Mutating a minibinder against a DUF3168 protein

An arginine on one strand of the target, flanked by leucines and close to an aspartate-bearing loop, marked a site that mixed charged and nonpolar surfaces. The target was a DUF3168 domain-containing protein from an Alphaproteobacteria bacterium, and the binder was a helical protein of 74 residues. All structures and changes in binding were computed, and none was measured in the laboratory.

Target sequence: MSADSAWDVQTAIYSRLSGTSALTALLAAGAAGVCDHVPEGMAFPYVVLSTLQAQPGDTQQTHGYDITLSIASYSRGEGMKELRGIMAAIYDTLHDASFSVPNQTLILCRQLSSETQLEQDGVTRAGLQRFRIITEPV

Starting binder: DELISIVKEMPPDEVLSEETKERLLKYFLRHLKNKEEIKEFIKEIREEIEERNFGKDMREFLEEVIKKLEEKLQ

A model of the two together, with the target as the first chain:
């Protein structure tokens, strides 16, 4: 299964999240705080699109995509308020959303799950949200 | 890989926009290739409705899906 077949979807999600002021105003680096890889030295809080999983058997030529995307949020604020605010903004931005995907028609984008955890450093809180995204070719 | 997984993942109190409902209905209709697949999907949807206490919005959407699929069997 080629990760390239899902790149258009990840690019569209990245563009939508980084263009949403309700989310980026909560991040220390604003829109730059939405990342597609784990950054070195990024100021907290920030968001990473951490994993893209495509369904077996998908091809760009004959089928759309049925993708699970993981989005991780990281916070060092006191308590859970900062992290949950970021997670809510991500949810509001993506759940049941309509947006353009290059060369694809968006069928469904919805949150499958959310969870939080305290990282092993004892001070960083992470939120993990998983979304199902279904597209088909234009 | 199964269309029913889309239904199974919905919480009972899910509310979908009308745009999403319309796109999903068209998606289901396109991806059911023959009358046997249509009959099986209808059966699966009915089992989900019977087993889960869906809210009004989701139940109405799923019943509309069944109606459109039954029309396709005609």
């Amino acid at each position: 299964m080629s990760a390239d077949s899902a790149w258009d979807v990840q690019t569209a999600i990245y563009s939508r999240l980084s263009g949403t002021s309700a989310l980026t105003a909560l991040l220390a680096a604003g829109a730059a705080g939405v990342c597609d890889h784990v950054p070195e030295g990024m100021a907290f809080p920030y968001v990473v699109l951490s994993t893209l999983q495509a369904q077996p058997g998908d091809t760009q030529q004959t089928h759309g995509y049925d993708i699970t995307l993981s989005i991780a949020s990281y916070s060092r604020g006191e308590g859970m308020k900062e992290l949950r605010g970021i997670m809510a903004a991500i949810y509001d931005t993506l759940h049941d959303a309509s947006f353009s995907v290059p060369n694809q028609t968006l069928i469904l984008c919805r949150q499958l799950s959310s969870e939080t955890q305290l990282e092993q450093d004892g001070v960083t809180r992470a939120g993990l949200q998983r979304f199902r995204i279904i597209t088909e070719p234009v | 890989d199964e269309l029913i997984s889309i239904v199974k993942e919905m919480p009972p109190d899910e509310v979908l926009s009308e745009e999403t409902k319309e796109r999903l209905l068209k998606y289901f209709l396109r991806h059911l290739k023959n009358k046997e697949e249509i009959k099986e999907f209808i059966k699966e949807i009915r089992e989900e409705i019977e087993e889960r206490n869906f809210g009004k919005d989701m139940r109405e959407f799923l019943e509309e899906v069944i109606k459109k699929l039954e029309e396709k069997l005609q």

Each mutant was made from, and compared with, the best design so far, called the template. Residues belong to the binder unless assigned to the target.

1. E2Y+K39R+E50K. Glu2 in helix 1 and Lys39 and Glu50 in helix 3 had no steady contact with the target. The mutant was predicted to bind more strongly than the starting design and became the template. Tyr2 packed against target Gly57, His63 and Asp66 and hydrogen-bonded to the aspartate, while Met10 gained contact with target Leu108. The other new residues made no lasting contact, so the tyrosine was the likeliest contributor.

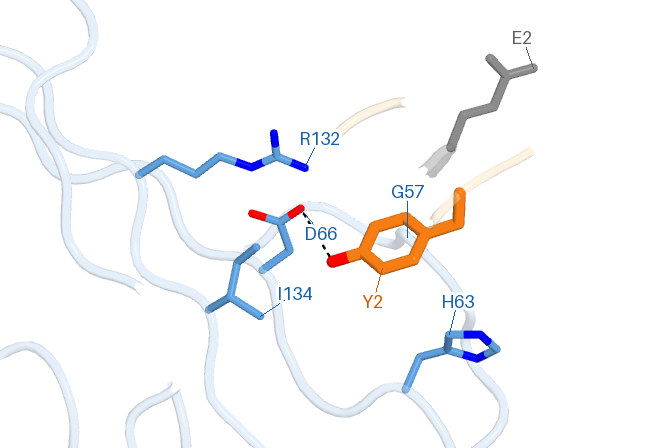
E2Y beside target Gly57, His63 and Asp66, with the old side chain gray, the new one orange and the target's residues blue. In every panel, a dashed line is a polar contact in that particular model; the text follows the consensus of the predictions, so the two can differ.

2. E9Q+S17K+R30Y. Glu9 in helix 1 formed a salt bridge with target Arg132, lay against target Leu112 and hydrogen-bonded through its backbone to target Arg110. Ser17, in the loop, hydrogen-bonded to target Asp96, and Arg30 in helix 2 paired with target Glu136. The modelled hold on the target was weaker. Gln9 still hydrogen-bonded to target Arg132 and Lys17 stayed against target Asp96, but Tyr30 only grazed the surface. Losing the charge pairs probably explained the decline.

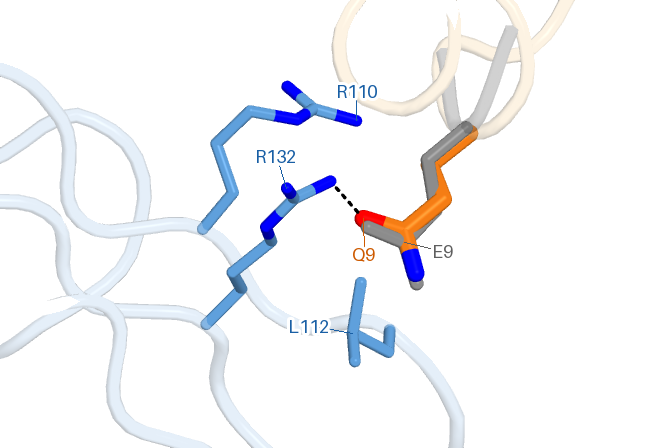
E9Q with target Arg110, Leu112 and Arg132.

3. Y2W+K50E+E51K. Tyr2 lay against target Gly57, His63 and Asp66, while positions 50 and 51 were outside the interface. Predicted binding moved downward. Trp2 still packed on target His63 and Asp66 but made no hydrogen bond, suggesting that a larger ring could not replace the tyrosine hydroxyl.

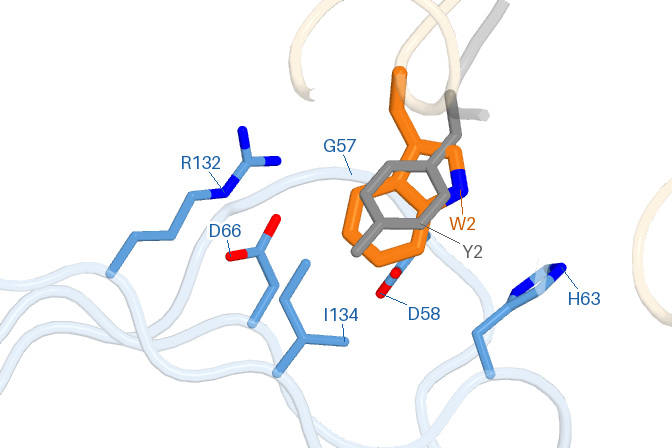
Y2W with target Gly57, His63 and Asp66.

4. I6Y+E14D+L16V. Ile6 in helix 1 rested on target Ile134. In the loop, Glu14 bonded to target His95 and Arg110, and Leu16 brushed target Asp96. The mutant showed greatly reduced binding in the prediction. No reliable complex emerged, but tyrosine may have crowded the nonpolar contact, and the shorter aspartate may have fallen short of its partners.

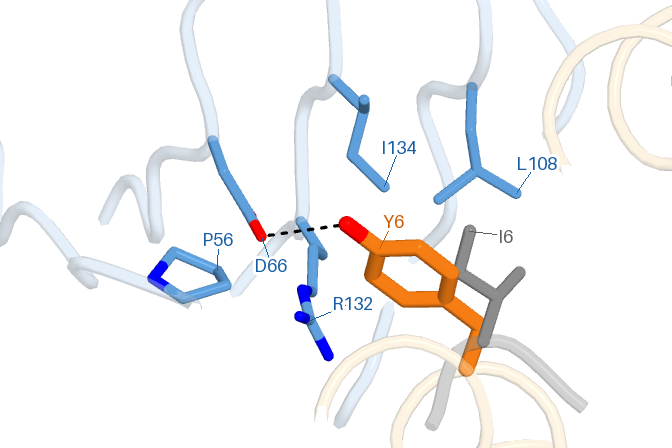
I6Y with target Leu108, Arg132 and Ile134.

5. Y2R+S17A+R30E. Tyr2 and Ser17 hydrogen-bonded to target Asp66 and Asp96, respectively, and Arg30 paired with target Glu136. The model suggested that this mutant bound less strongly than the template. Arg2 only skimmed target Arg132, Ala17 kept just the backbone bond, and Glu30 put a negative charge beside target Glu136. Met10 and Arg23 also lost contacts. Repulsion and lost hydrogen bonds plausibly acted together.

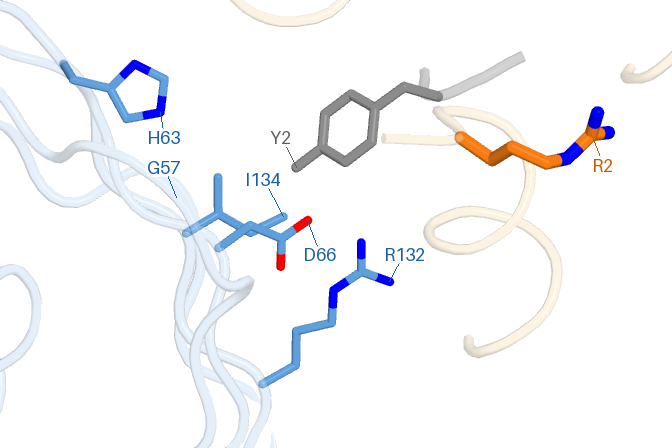
Y2R with target His63, Asp66 and Arg132.

6. L3S+S5D+L16K. In helix 1, Leu3 lightly touched target His63 and Ser5 had hydrogen-bonded to target Arg132; Leu16 lay at the edge of target Asp96. The predicted hold was far weaker, and the binder's placement was uncertain. Such modest contacts did not explain the loss, although the leucines may have supported the binder's own fold.

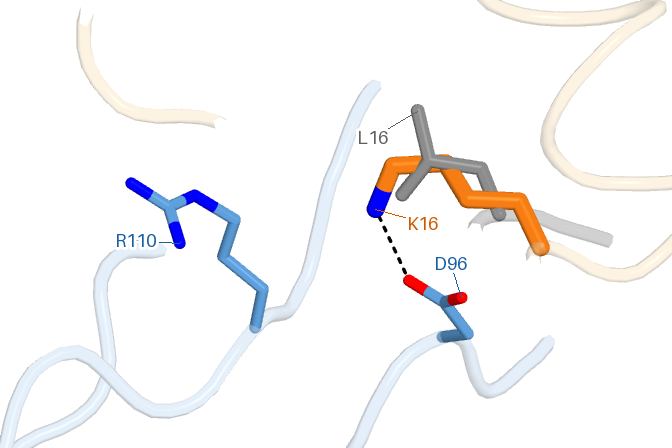
L16K with target Asp96 and Arg110.

7. L16R+T20Y+Y27I. Leu16 grazed target Asp96, to which Thr20 in helix 2 hydrogen-bonded. Further along that helix, Tyr27 packed on target His63, Ile107, Ile134 and Glu136 and bonded to the histidine's backbone. Computed binding fell steeply, leaving no dependable arrangement. Isoleucine probably could not cover the same area as the ring, and tyrosine may have been too bulky at position 20.

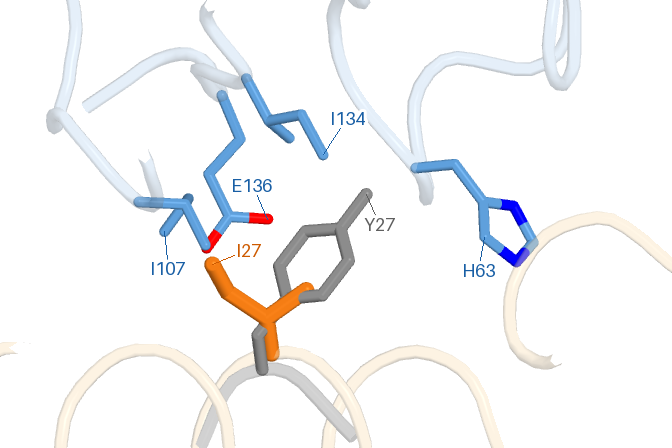
Y27I, laid onto the template's pose, with target His63, Ile107, Ile134 and Glu136.

8. E9K+P11M+R30E. Glu9 and Arg30 formed salt bridges with target Arg132 and Glu136, and Pro11 in the loop just reached target Arg110. The mutant showed a large drop in predicted binding and could not be placed with confidence. Both charge reversals would be expected to turn attraction into repulsion, and removing proline may have loosened the loop.

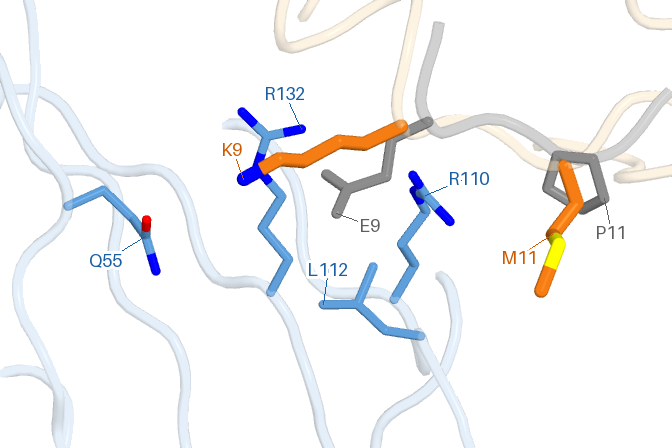
E9K and P11M with target Arg110, Leu112 and Arg132.

9. E14Q+S17E+H31M. Glu14 paired with target Arg110, and Ser17 bonded to target Asp96. His31 in helix 2 lay against target Thr62 and His63 and hydrogen-bonded to target Glu136 and the threonine's backbone. The mutant appeared in the model to bind far less strongly. Gln14 kept hydrogen bonds to target His95 and Arg110 but lacked the salt bridge, Glu17 crowded the like-charged target Asp96, and Met31 packed on target Gln60 instead. The poorer charge match along the loop was a likely cause.

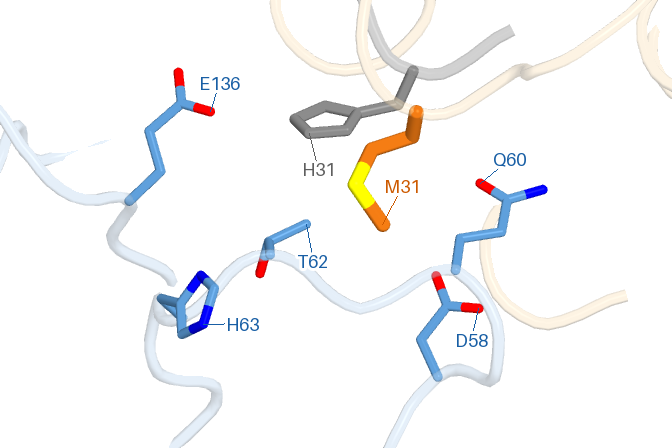
H31M with target Gln60, Thr62, His63 and Glu136.

10. M10I+E19P+H31Q. Met10 in the loop packed on target Leu108 and Arg110, Glu19 in helix 2 brushed target Ser98, and His31 contacted target Thr62, His63 and Glu136. The computed hold was stronger, and this mutant became the template. Gln31 hydrogen-bonded to target Thr62 and the backbone of target His63, whereas Ile10 and Pro19 made only glancing contact. The contacts did not clearly explain the gain; proline may have steadied the start of helix 2.

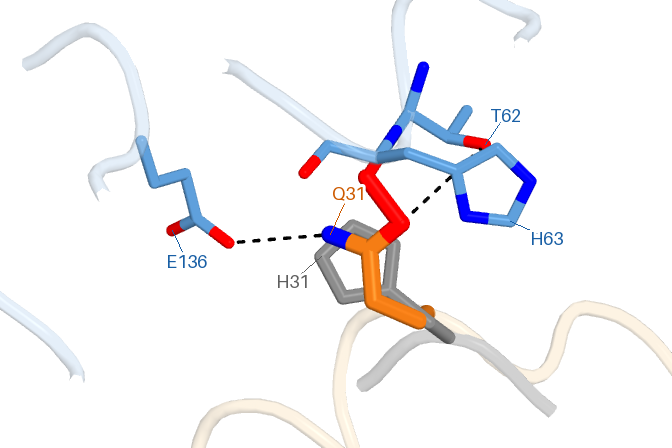
H31Q with target Thr62, His63 and Glu136.

11. E14K+L16Q+R23V. Glu14 bonded to target His95 and Arg110, and Leu16 skirted target Asp96 and Arg110. Arg23 in helix 2 packed on target Ile107 and hydrogen-bonded to target Ser98 and the backbone of target Ala97, Leu106 and Ile107. Predicted binding went sharply down, with no trustworthy complex. Valine could not supply those hydrogen bonds, and Lys14 would probably repel target Arg110.

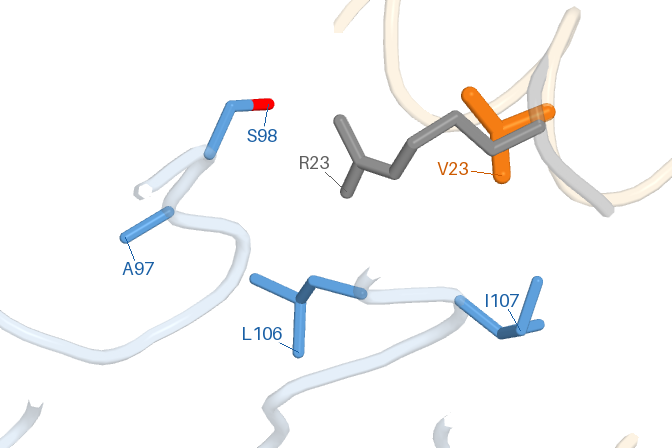
R23V with target Ala97, Ser98, Leu106 and Ile107.

12. I6K+S17A+Y27N. Ile6 and Tyr27 both packed on target Ile134, the ring also covering target Ile107, and Ser17 bonded to target Asp96. The mutant showed much poorer modelled binding and no well-defined position. Charged and polar replacements presumably suited the target's isoleucines badly.

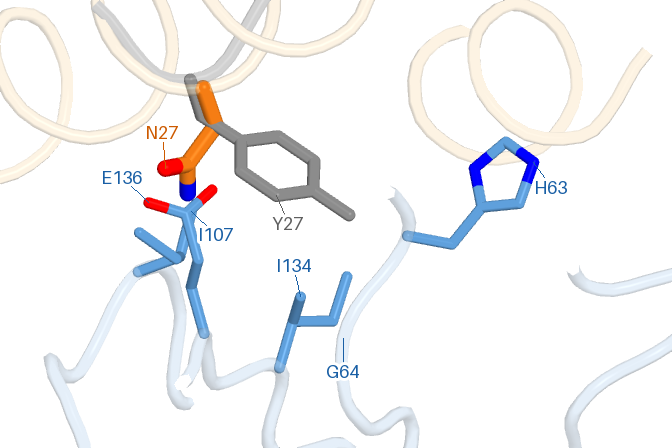
Y27N, laid onto the template's pose, with target His63, Ile107, Ile134 and Glu136.

13. I10R+S17A+Y27E. Ile10 lightly touched target Arg110, Ser17 bonded to target Asp96, and Tyr27 lay across the target's isoleucines and Glu136. The mutant was predicted to bind far less strongly than the template. Its contacts could not be assigned, but Arg10 and Glu27 would each have brought a like charge near a target residue.

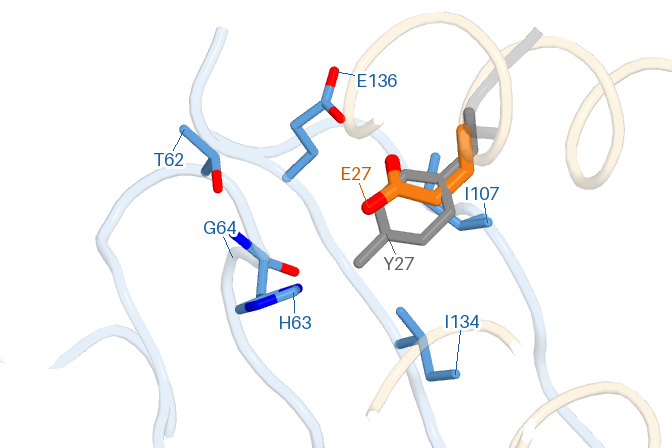
Y27E, laid onto the template's pose, with target Ile107, Ile134 and Glu136.

14. E9R+Y27Q+Q31R. Glu9 paired with target Arg132, Tyr27 covered target Ile107 and Ile134, and Gln31 bonded to target Thr62 and His63. The expected hold was much weaker, and the model settled on no convincing complex. Opposing arginines and the missing ring were both plausible causes.

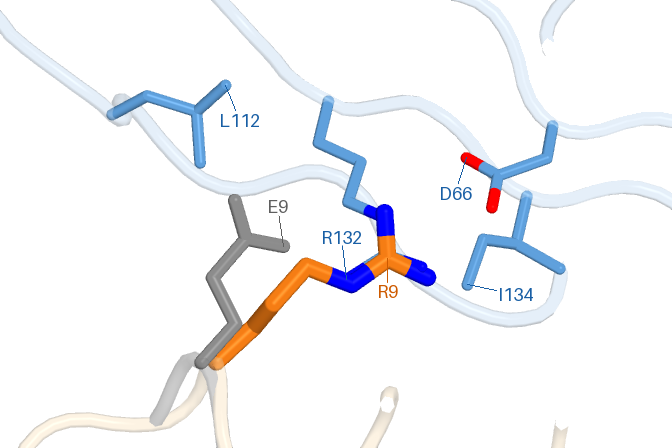
E9R, laid onto the template's pose, with target Leu112 and Arg132.

15. E9K+E14D+Y27R. Glu9 and Glu14 formed salt bridges with target Arg132 and Arg110, and Tyr27 packed beside target Glu136. Computed binding dropped heavily, and the geometry was again unreliable. Arg27 might have attracted that glutamate, but any benefit apparently failed to offset a lost ring, a reversed charge and a shortened acid.

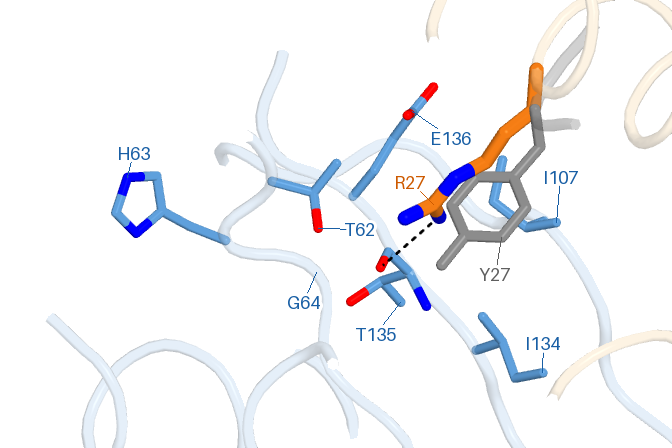
Y27R with target His63, Ile107, Ile134 and Glu136.

16. Y2F+I10L+L24A. Tyr2 hydrogen-bonded to target Asp66, Ile10 grazed target Arg110, and Leu24 in helix 2 just touched target Ile107. The mutant showed greatly reduced predicted binding. Phe2 packed on target Gly57, Asp66 and Ile134 without the hydrogen bond, Leu10 packed on target Arg110, and Ala24 remained marginal. The missing hydroxyl may have mattered, as may lost packing around position 24, but the contacts did not account for so large a fall.

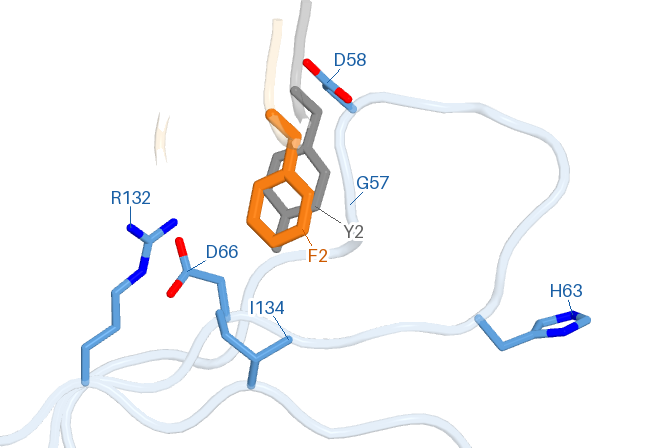
Y2F with target Gly57, Asp66 and Ile134.

17. I4A+Y27F+E64R. Ile4 in helix 1 and Glu64 in helix 4 made no steady target contact, while Tyr27 packed on the target's isoleucines and bonded to the backbone of target His63. The model indicated stronger binding than the template, and the mutant was kept. Phe27 lost the histidine contact but still covered target Ile107, Ile134 and Glu136, and Glu9 and Pro11 gained contacts with target Arg110. Ala4 and Arg64 stayed out of the interface. The ring thus seemed to matter more than its hydroxyl, although no mutation was tested alone.

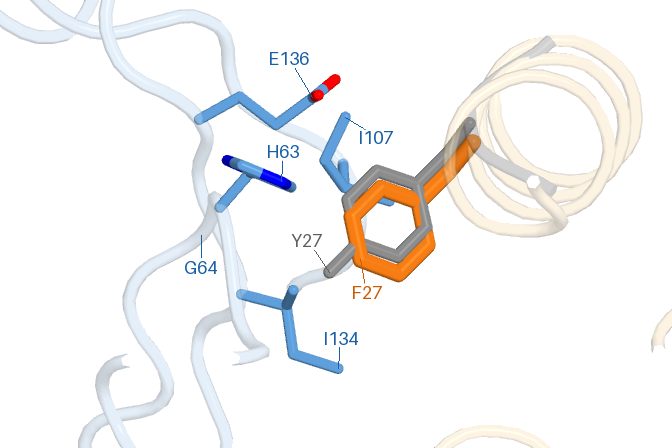
Y27F with target His63, Ile107, Ile134 and Glu136.

Mutant 17 was the best design overall, with a confidently modelled interface and far stronger predicted binding than the start. It carried E2Y+I4A+M10I+E19P+Y27F+H31Q+K39R+E50K+E64R.

Final binder: DYLASIVKEIPPDEVLSEPTKERLLKFFLRQLKNKEEIREFIKEIREEIKERNFGKDMREFLERVIKKLEEKLQ

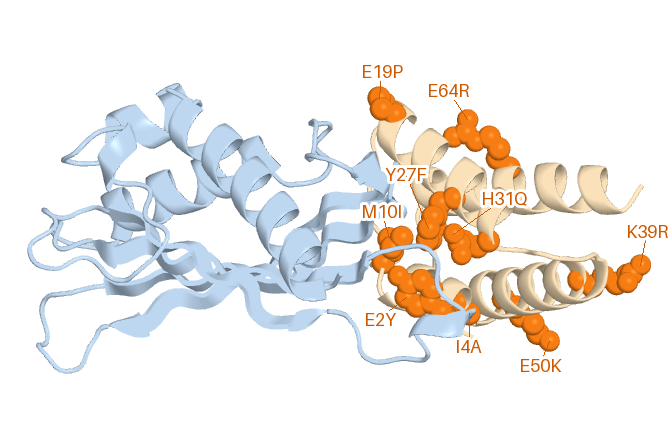
The final complex, with the target pale blue, the binder pale orange and side chains that differ from the start as orange spheres.

The predictions favored nonpolar cover for the target's Ile107, Leu108 and Ile134, supplied by Ile6, Leu24 and an aromatic ring at position 27. Around this patch they favored matched charges: Glu9 and Glu14 facing target Arg132 and Arg110, and Arg30 facing target Glu136. Hydrogen bonds completed the interface, from Tyr2 to target Asp66, from Ser17 and Thr20 to target Asp96, and from Arg23 to target Ser98 and the neighboring backbone.

The predictions disfavored mutants that reversed or neutralized those charges, shortened Glu14, removed the ring at position 27, or replaced Tyr2 or Ile6. Every mutant lacking Leu16 also fared badly, despite that residue's slight contact with the target. Because mutations always came in groups, these preferences remain inferences, best supported where several mutants agreed.